Scientist: The starting design is an antibody Fv against a translation elongation factor-like protein from Candidatus Peregrinibacteria.

The target sequence is: MMQRLIGKVVHYYDRIGVAIIDLKEPLHVGDMVMLKKGDRIMPQRIDSIEIEHASVPAAKAGDIVGVKVDNEVHEGTVVLPG

The starting design is: VH: EVQLVESGGGLVQPGGSLRLSCAASEFTISYNYMSWVRQAPGKGLEWVSVIWTGGSTYYADSVKGRFTISRDNSKNTLYLQMNSLRAEDTGVYYCARQSFFSFLYWGQGTLVTVSS VL: DIQMTQSPSSLSASVGDRVTITCQASQDIGDDLNWYQQKPGKAPKLLIFDASKLETGVPSRFSASGSGTDFTFTISSLQPEDIATYYCHQYDKSSATFGQGTRLEIK

Modelled complex:
């Protein structure tokens, strides 16, 4: 089954639980997504998005964004629709 | 227009306790990341604690087990409960609204003095 | 823990001078460095984020550069209102830490 790719994690700040995501599609606060790498799949509600140290309600394809995540993620984790 | 007002500082003996408050206006605390940062007299800044929108808390090693950050969303107020106070805890305590990586808005600070 | 060392600890300069402050991290922190200004009796204010990016409303005489372990903050032409202590702040690894500060005075 082919799924839309919302984005890919390019960095993770483990001290504060923030993933940096390179977006291929729009992302909105309130979205449910799936974070997947290999067999590891985790649901994630998007509660916050930051661009350039500022909170935004939404981001567009091509943006590099920070997102607070519930669990540790690794570089290369893909963001899929929930 | 964002305002943060700290209160509750004062003189306390070593081993004592104190609770700081930070009243916020023009924004909702529970939708934001909130921090405490302190500054010893004539010294630099030291991050103390942060509470994230989901309620997760983090502490500097120097205060772990002794300080507790919390909030009361109905009062739009941030707290720092400080127990087992030491002389090295003396300083001005600022509350701040934090982005993920930076402290954007700061209060005026409240002075805590820990001495015999 | 990451230690942040600023140089100099203090300096005096004349209005119009170019002022340079450095910050050295004990480990590679990439670009994860902010600069704050604290005027006497006031709370700190963010000037620079991500090593080199000016916060909205900050005058263009302020600039910064660097990555990894060595960072530079510059005021191209010192103004009287720039009297302050300047702090670098890393957010990359371990506890977020500030440099010890650089106190800037006008001659």
């Amino acid at each position: 089954m082919m799924q839309r790719l919302i984005g890919k994690v390019v960095h993770y700040y483990d001290r504060i639980g923030v993933a940096i995501i390179d977006l291929k599609e729009p992302l909105h606060v309130g979205d449910m997504v799936m974070l997947k790498k290999g067999d590891r799949i985790m649901p994630q509600r998007i509660d916050s998005i930051e661009i350039e140290h500022a909170s935004v309600p939404a981001a567009k394809a091509g943006d590099i964004v920070g997102v607070k995540v519930d669990n540790e993620v690794h570089e290369g984790t893909v963001v899929l629709p929930g | 227009e964002v305002q943060l007002v700290e209160s509750g500082g004062g003189l306390v003996q070593p081993g004592g306790s104190l609770r700081l408050s930070c009243a916020a206006s023009e924004f909702t605390i529970s939708y934001n990341y909130m921090s405490w940062v302190r500054q010893a007299p004539g010294k630099g800044l030291e991050w103390v604690s942060v509470i994230w929108t989901g309620g997760s808390t983090y502490y500097a090693d120097s205060v772990k087990g002794r300080f507790t950050i919390s909030r009361d969303n109905s009062k739009n107020t941030l707290y720092l409960q400080m127990n087992s106070l030491r002389a090295e805890d003396t300083g001005v305590y600022y509350c701040a609204r934090q982005s993920f990586f930076s402290f954007l808005y700061w209060g005026q600070g409240t002075l805590v003095t820990v001495s015999s | 823990d990451i230690q942040m060392t600023q140089s100099p600890s203090s300096l005096s300069a004349s209005v119009g001078d170019r002022v340079t402050i450095t910050c050295q991290a004990s480990q590679d922190i990439g670009d994860d460095l902010n600069w704050y200004q604290q005027k006497p009796g006031k709370a700190p204010k963010l000037l620079i984020f991500d090593a080199s990016k000016l916060e909205t409303g900050v005058p263009s005489r302020f600039s910064a550069s660097g990555s990894g372990t060595d960072f530079t903050f510059t005021i191209s032409s010192l103004q009287p209102e720039d009297i302050a202590t300047y702090y670098c702040h890393q957010y990359d690894k371990s506890s977020a830490t500030f440099g010890q500060g650089t106190r800037l005075e006008i001659k």

How does it sit?

Colleague: Every pose and outcome here is a computed prediction, with no laboratory measurement behind it. HC and LC mark the binder's heavy and light chains, each numbered sequentially rather than by an antibody scheme.

CDR-H3 sits at the centre. HC F100 lies against target V18, S48, E50, G66, V67 and K68, while HC F101 meets target Y13, I16, V18, I20 and H53. Both chains gather around target H53. The LC also reaches target Y13, R15 and E52, and HC W52 rests on target I16 and K68.

Scientist: The first trial combines HC L104D and LC D32L. What do they replace?

Colleague: HC L104 only grazes target H53, while LC D32, in CDR-L1, lies against target Y13 and hydrogen-bonds to it. The pair is predicted to diminish binding greatly relative to the parent, meaning the best design so far. No reliable pose emerges, and this trial cannot separate the added charge from the lost hydrogen bond.

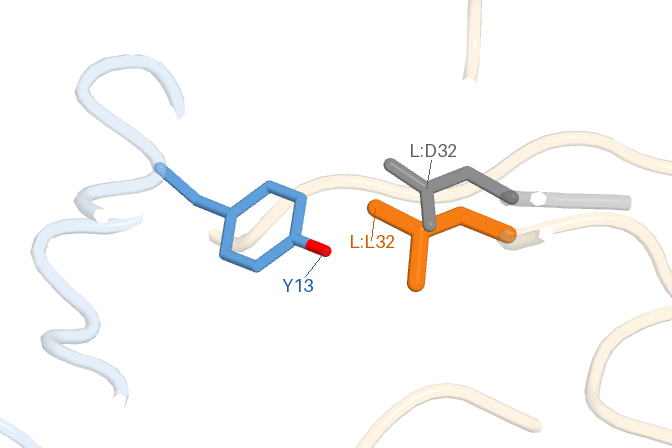
LC D32L near target Y13, with the variant laid onto the parent's pose, the old side chain gray, the new one orange and target residues blue. The close-ups each come from a single predicted structure, whose polar contacts are dashed; the text goes by what most predictions agree on, which may be fewer bonds.

Scientist: What about LC D32L alone, replacing that same partner of target Y13?

Colleague: That too is predicted to diminish binding sharply, leaving the pose uncertain. Leucine cannot make aspartate's hydrogen bond, and in these surroundings nothing seems to compensate.

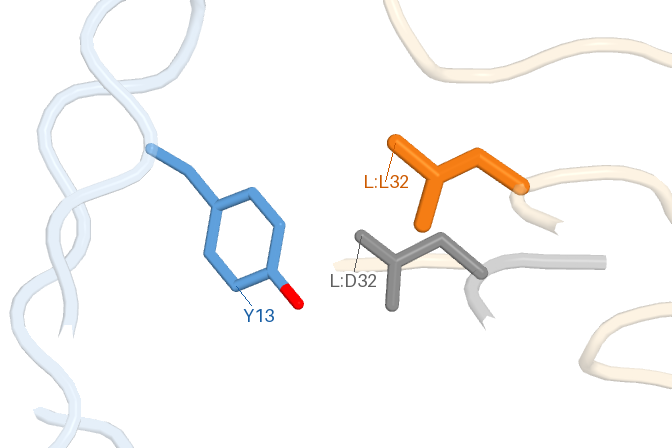
LC D32L beside target Y13.

Scientist: And LC S94E, in CDR-L3?

Colleague: The serine has a backbone hydrogen bond to target R15. Predicted binding stays about level, so the parent stands. Glutamate keeps the bond, probably because a main-chain contact depends little on the side chain. No salt bridge appears despite the nearby arginine.

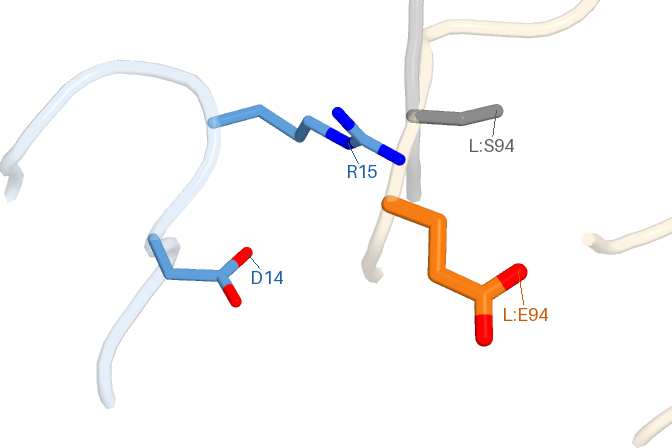
LC S94E with target D14 and R15.

Scientist: How do HC I29L and LC K93R fare?

Colleague: These positions, in CDR-H1 and CDR-L3, have no consistent contact with the target. Binding is predicted to be essentially unchanged, and neither substitution is kept. The new residues make no steady contact either, which may explain why such conservative swaps matter little.

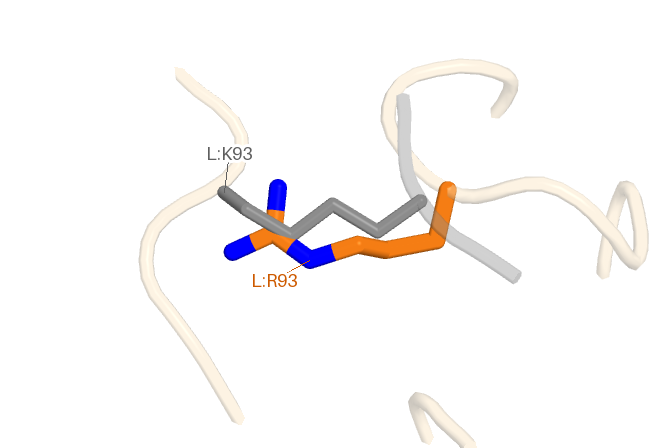
LC K93R, with no target residue close enough to draw.

Scientist: What does LC N34R do?

Colleague: This CDR-L1 asparagine just brushes target H53. Arginine is predicted to diminish binding, and it yields no dependable pose. A long, charged side chain may be hard to fit among the residues already surrounding that histidine.

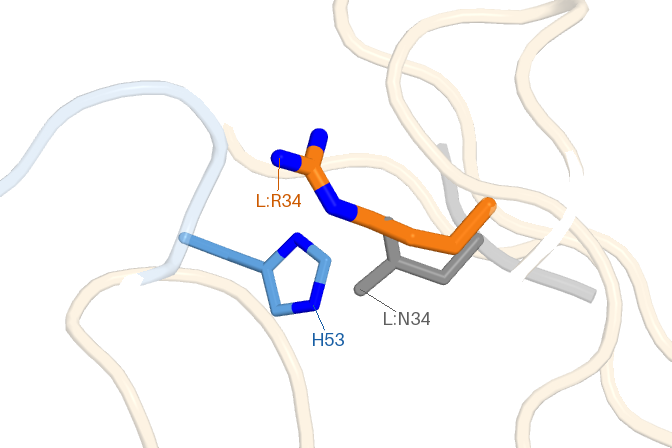
LC N34R near target H53.

Scientist: Suppose HC N32Y comes with HC S102F.

Colleague: HC N32 has no stable target contact, but HC S102, in CDR-H3, hydrogen-bonds to target H53. Together they are predicted to diminish binding severely, with no clear pose. Phenylalanine removes the hydroxyl and adds bulk, a plausible cause, though the new tyrosine could contribute.

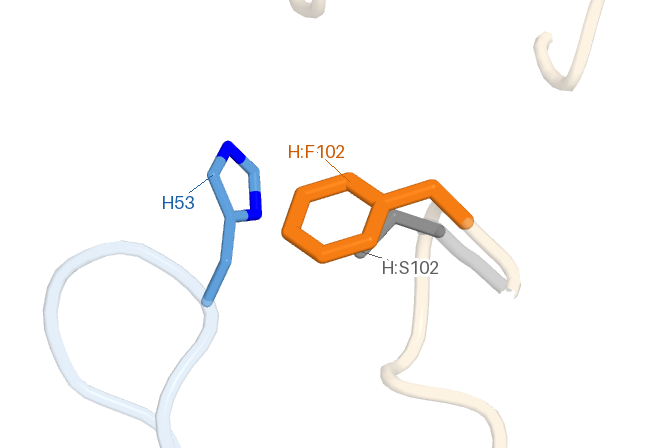
HC S102F beside target H53.

Scientist: What about HC L104D with LC Y91L?

Colleague: HC L104 has its glancing contact with target H53, and LC Y91, in CDR-L3, rests against target Y13 and H53. Predicted binding is greatly diminished, and the pose is unresolved. Either a charge at the base of CDR-H3 or the missing aromatic ring could be responsible.

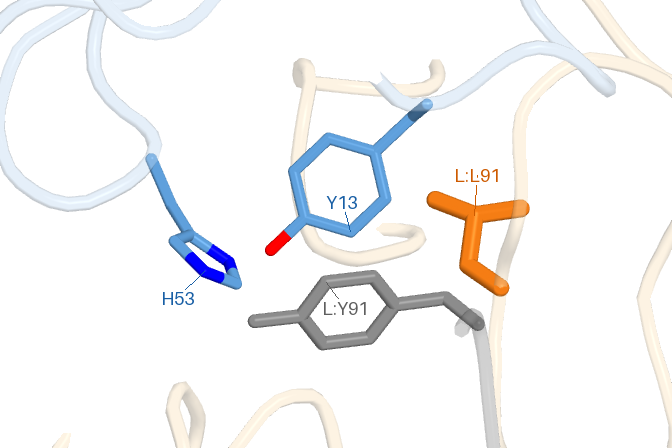
LC Y91L with target Y13 and H53, the variant laid onto the parent's pose.

Scientist: The next trial pairs HC Y33W with LC S94A.

Colleague: HC Y33, in CDR-H1, hydrogen-bonds to target S48, and LC S94 has its backbone bond to target R15. This pair is predicted to diminish binding heavily and gives no trustworthy pose. Since LC position 94 tolerates glutamate, I suspect the tryptophan, which is larger than tyrosine and lacks its hydroxyl, but the trial does not isolate it.

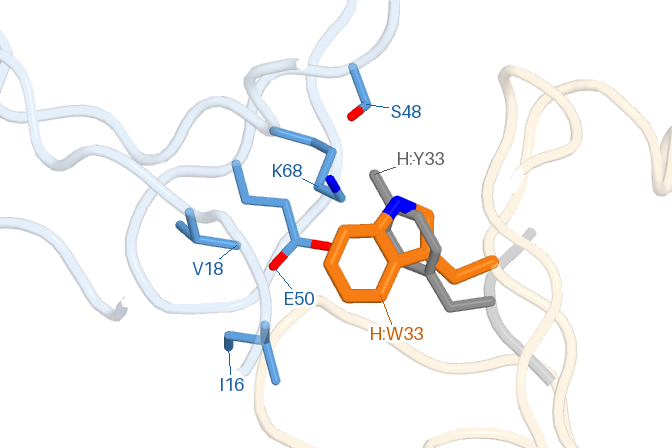
HC Y33W among target I16, V18, S48, E50 and K68.

Scientist: And LC D32L together with LC Y91L?

Colleague: Both old residues touch target Y13, with the aspartate supplying a hydrogen bond and the tyrosine also reaching target H53. The combination is predicted to boost binding, and it becomes the parent.

The pose shifts. LC L32 now nestles against target Y13 and I16, while LC L91 only skims target R15 and I16. HC Y31 gains a backbone hydrogen bond to target S55, LC I29 meets target R15, and HC Y33 trades its bond to target S48 for contact with target K68. HC W52 loses target I16, and HC F101 loses target V18.

LC D32L alone is unfavorable, so its effect depends on LC position 91. Perhaps removing that ring lets the binder settle where leucine can reach a nonpolar patch.

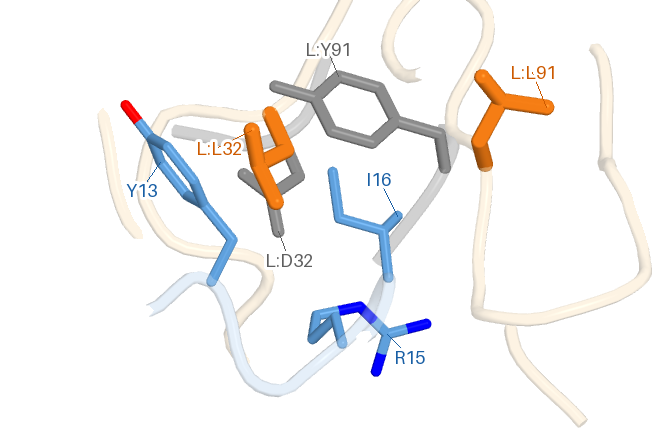
LC D32L and LC Y91L with target Y13, R15 and I16, the old binder laid onto the new pose.

Scientist: From that parent, what do HC F101Y and LC D31N do?

Colleague: HC F101 contacts target Y13, I16 and H53, and LC D31 lightly touches target Y13. The prediction is for little change in binding, so neither carries forward. Both new residues keep those contacts, suggesting that the ring does the work at HC position 101 and leaves room for a hydroxyl.

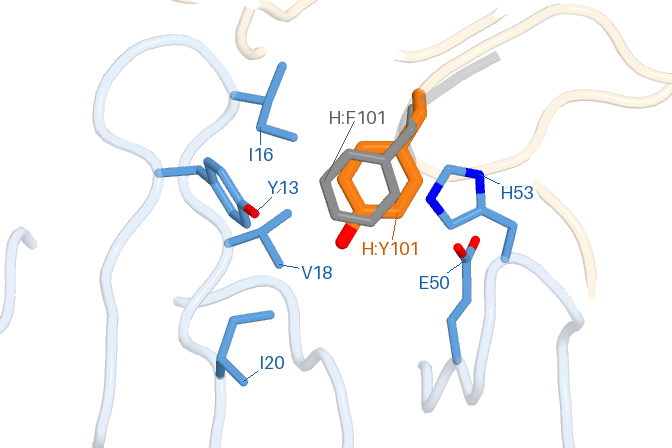
HC F101Y among target Y13, I16, V18, I20, E50 and H53.

Scientist: How about HC F100K with LC I29E?

Colleague: HC F100 still covers the patch around target V18 and V67, with a backbone hydrogen bond to target E50. LC I29 leans on target R15. These substitutions are predicted to diminish binding drastically, and no convincing pose remains. Each new charge has an opposite charge nearby on the target, but that probably cannot repay the lost nonpolar contact. Their separate costs are unknown.

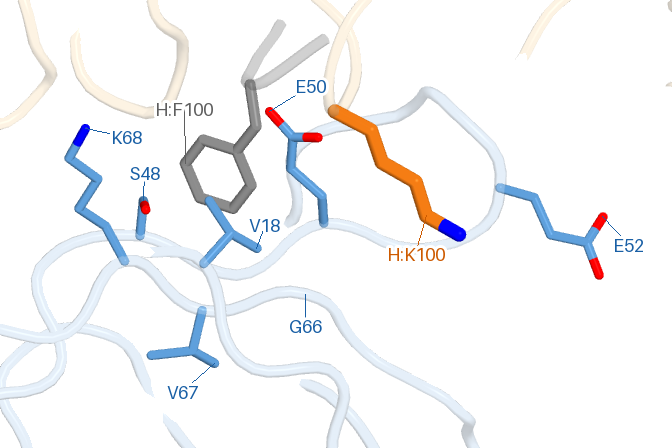
HC F100K with target V18, S48, E50, E52, G66, V67 and K68.

Scientist: And HC F100H with LC L32Y?

Colleague: The phenylalanine occupies that same patch, and the leucine sits against target Y13 and I16. Binding is again predicted to be much diminished, without a settled pose. Histidine is smaller and more polar than phenylalanine, while tyrosine may overfill the leucine's space. Either could explain it.

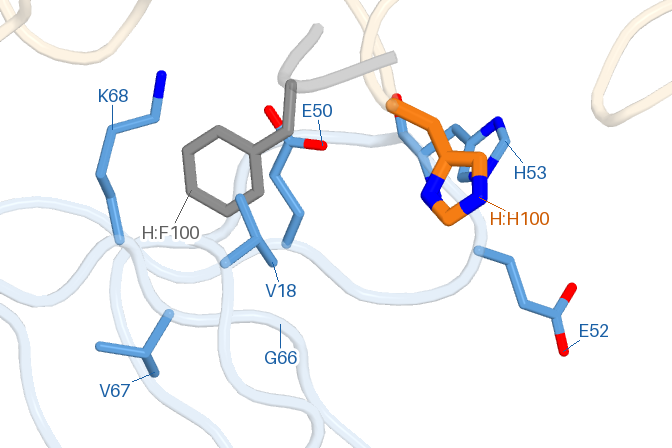
HC F100H with target V18, E50, E52, H53, G66, V67 and K68, the variant laid onto the parent's pose.

Scientist: What happens with HC S99D?

Colleague: This CDR-H3 serine lies against target H53. Aspartate is predicted to diminish binding steeply. There is no reliable pose to inspect, but the new charge may be repelled by nearby target E50, or be costly to shield from water.

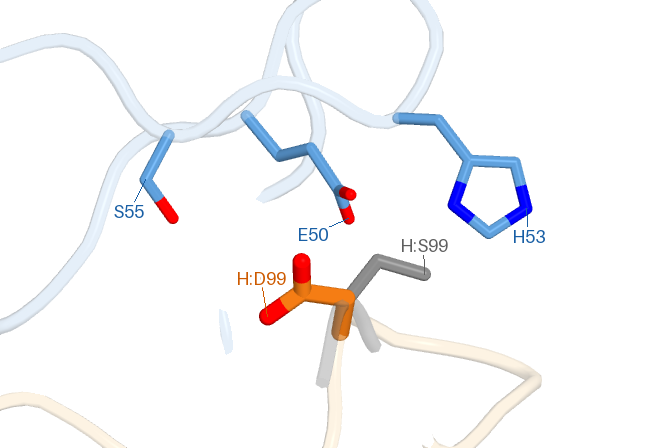
HC S99D near target E50, H53 and S55.

Scientist: What about HC G54S, in CDR-H2?

Colleague: The glycine makes no lasting target contact. Serine is predicted to boost binding and joins the parent. It rests against target D47, so a small side chain may usefully extend the edge of the interface. It could also make the loop less flexible.

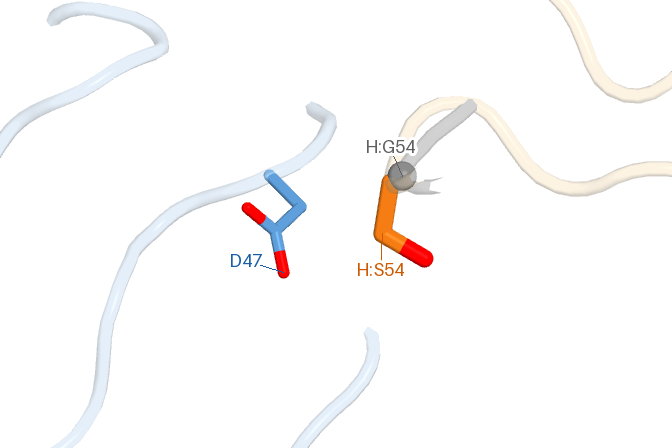
HC G54S beside target D47.

Scientist: And LC L32N?

Colleague: The leucine contacts target Y13 and I16. Replacing it is predicted to diminish binding greatly. Asparagine only grazes target R15 and I16. Farther away, HC T53 loses its hydrogen bond to the backbone of target D47 and its contact with target S48, and HC S54 leaves target D47.

HC S99 gains a hydrogen bond to target H53, and LC D92 a salt bridge with target R15, but these apparently cannot compensate. The leucine's nonpolar contact may help position both chains.

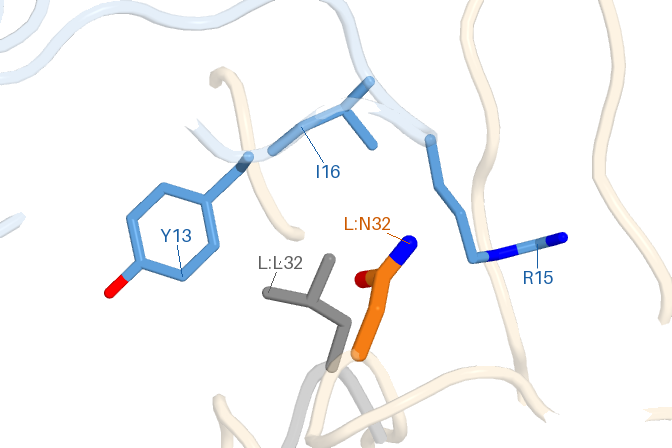
LC L32N with target Y13, R15 and I16.

Scientist: How do HC Y31S and LC G30E fare?

Colleague: HC Y31, in CDR-H1, has the backbone hydrogen bond to target S55, while LC G30, in CDR-L1, has no regular contact. The pair is predicted to boost binding, and both are kept. HC S31 preserves the backbone bond. LC E30 hydrogen-bonds to target H11 and lies against target Y13, and LC D92 gains a salt bridge with target R15. Glutamate's added reach is a plausible reason, though the serine's share cannot be separated.

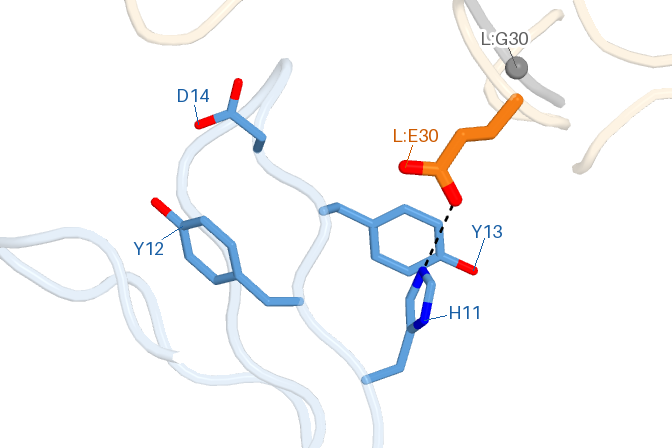
LC G30E with target H11, Y12, Y13 and D14.

Scientist: Which design is best overall?

Colleague: That latest parent, carrying HC Y31S and G54S with LC G30E, D32L and Y91L. Together they are predicted to boost binding greatly over the start, with moderate confidence in the modelled interface.

Its sequence is: VH: EVQLVESGGGLVQPGGSLRLSCAASEFTISSNYMSWVRQAPGKGLEWVSVIWTSGSTYYADSVKGRFTISRDNSKNTLYLQMNSLRAEDTGVYYCARQSFFSFLYWGQGTLVTVSS VL: DIQMTQSPSSLSASVGDRVTITCQASQDIEDLLNWYQQKPGKAPKLLIFDASKLETGVPSRFSASGSGTDFTFTISSLQPEDIATYYCHQLDKSSATFGQGTRLEIK

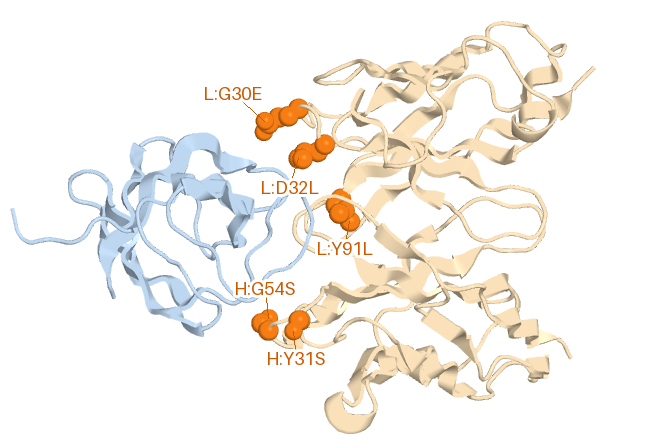
The whole final complex, with the target pale blue, the binder pale orange and side chains that differ from the start as orange spheres.

Scientist: So what does this target want from a binder?

Colleague: The predictions favor an aromatic centre in CDR-H3: phenylalanine at HC position 100 over the strands around target V18 and V67, and phenylalanine or tyrosine at HC position 101 against target Y13, I16 and H53. Beside it, they favor LC L32 on target Y13 and I16, provided LC L91 accompanies it.

The favored rim is polar. LC E30 bonds to target H11, LC Q27 and D92 engage target R15, and main-chain atoms help link HC S31, HC T53 and LC K93 to target S55, D47 and R15, respectively. Serine is preferred over glycine at HC position 54, although its contact with target D47 is not among the final design's main ones.

The predictions argue against crowding or adding charge around target H53, as with LC N34R or HC S99D, and against asparagine at LC position 32. Replacing HC F100 with lysine or histidine also looks risky, as do HC S102F, L104D and Y33W, though that evidence comes only from paired substitutions.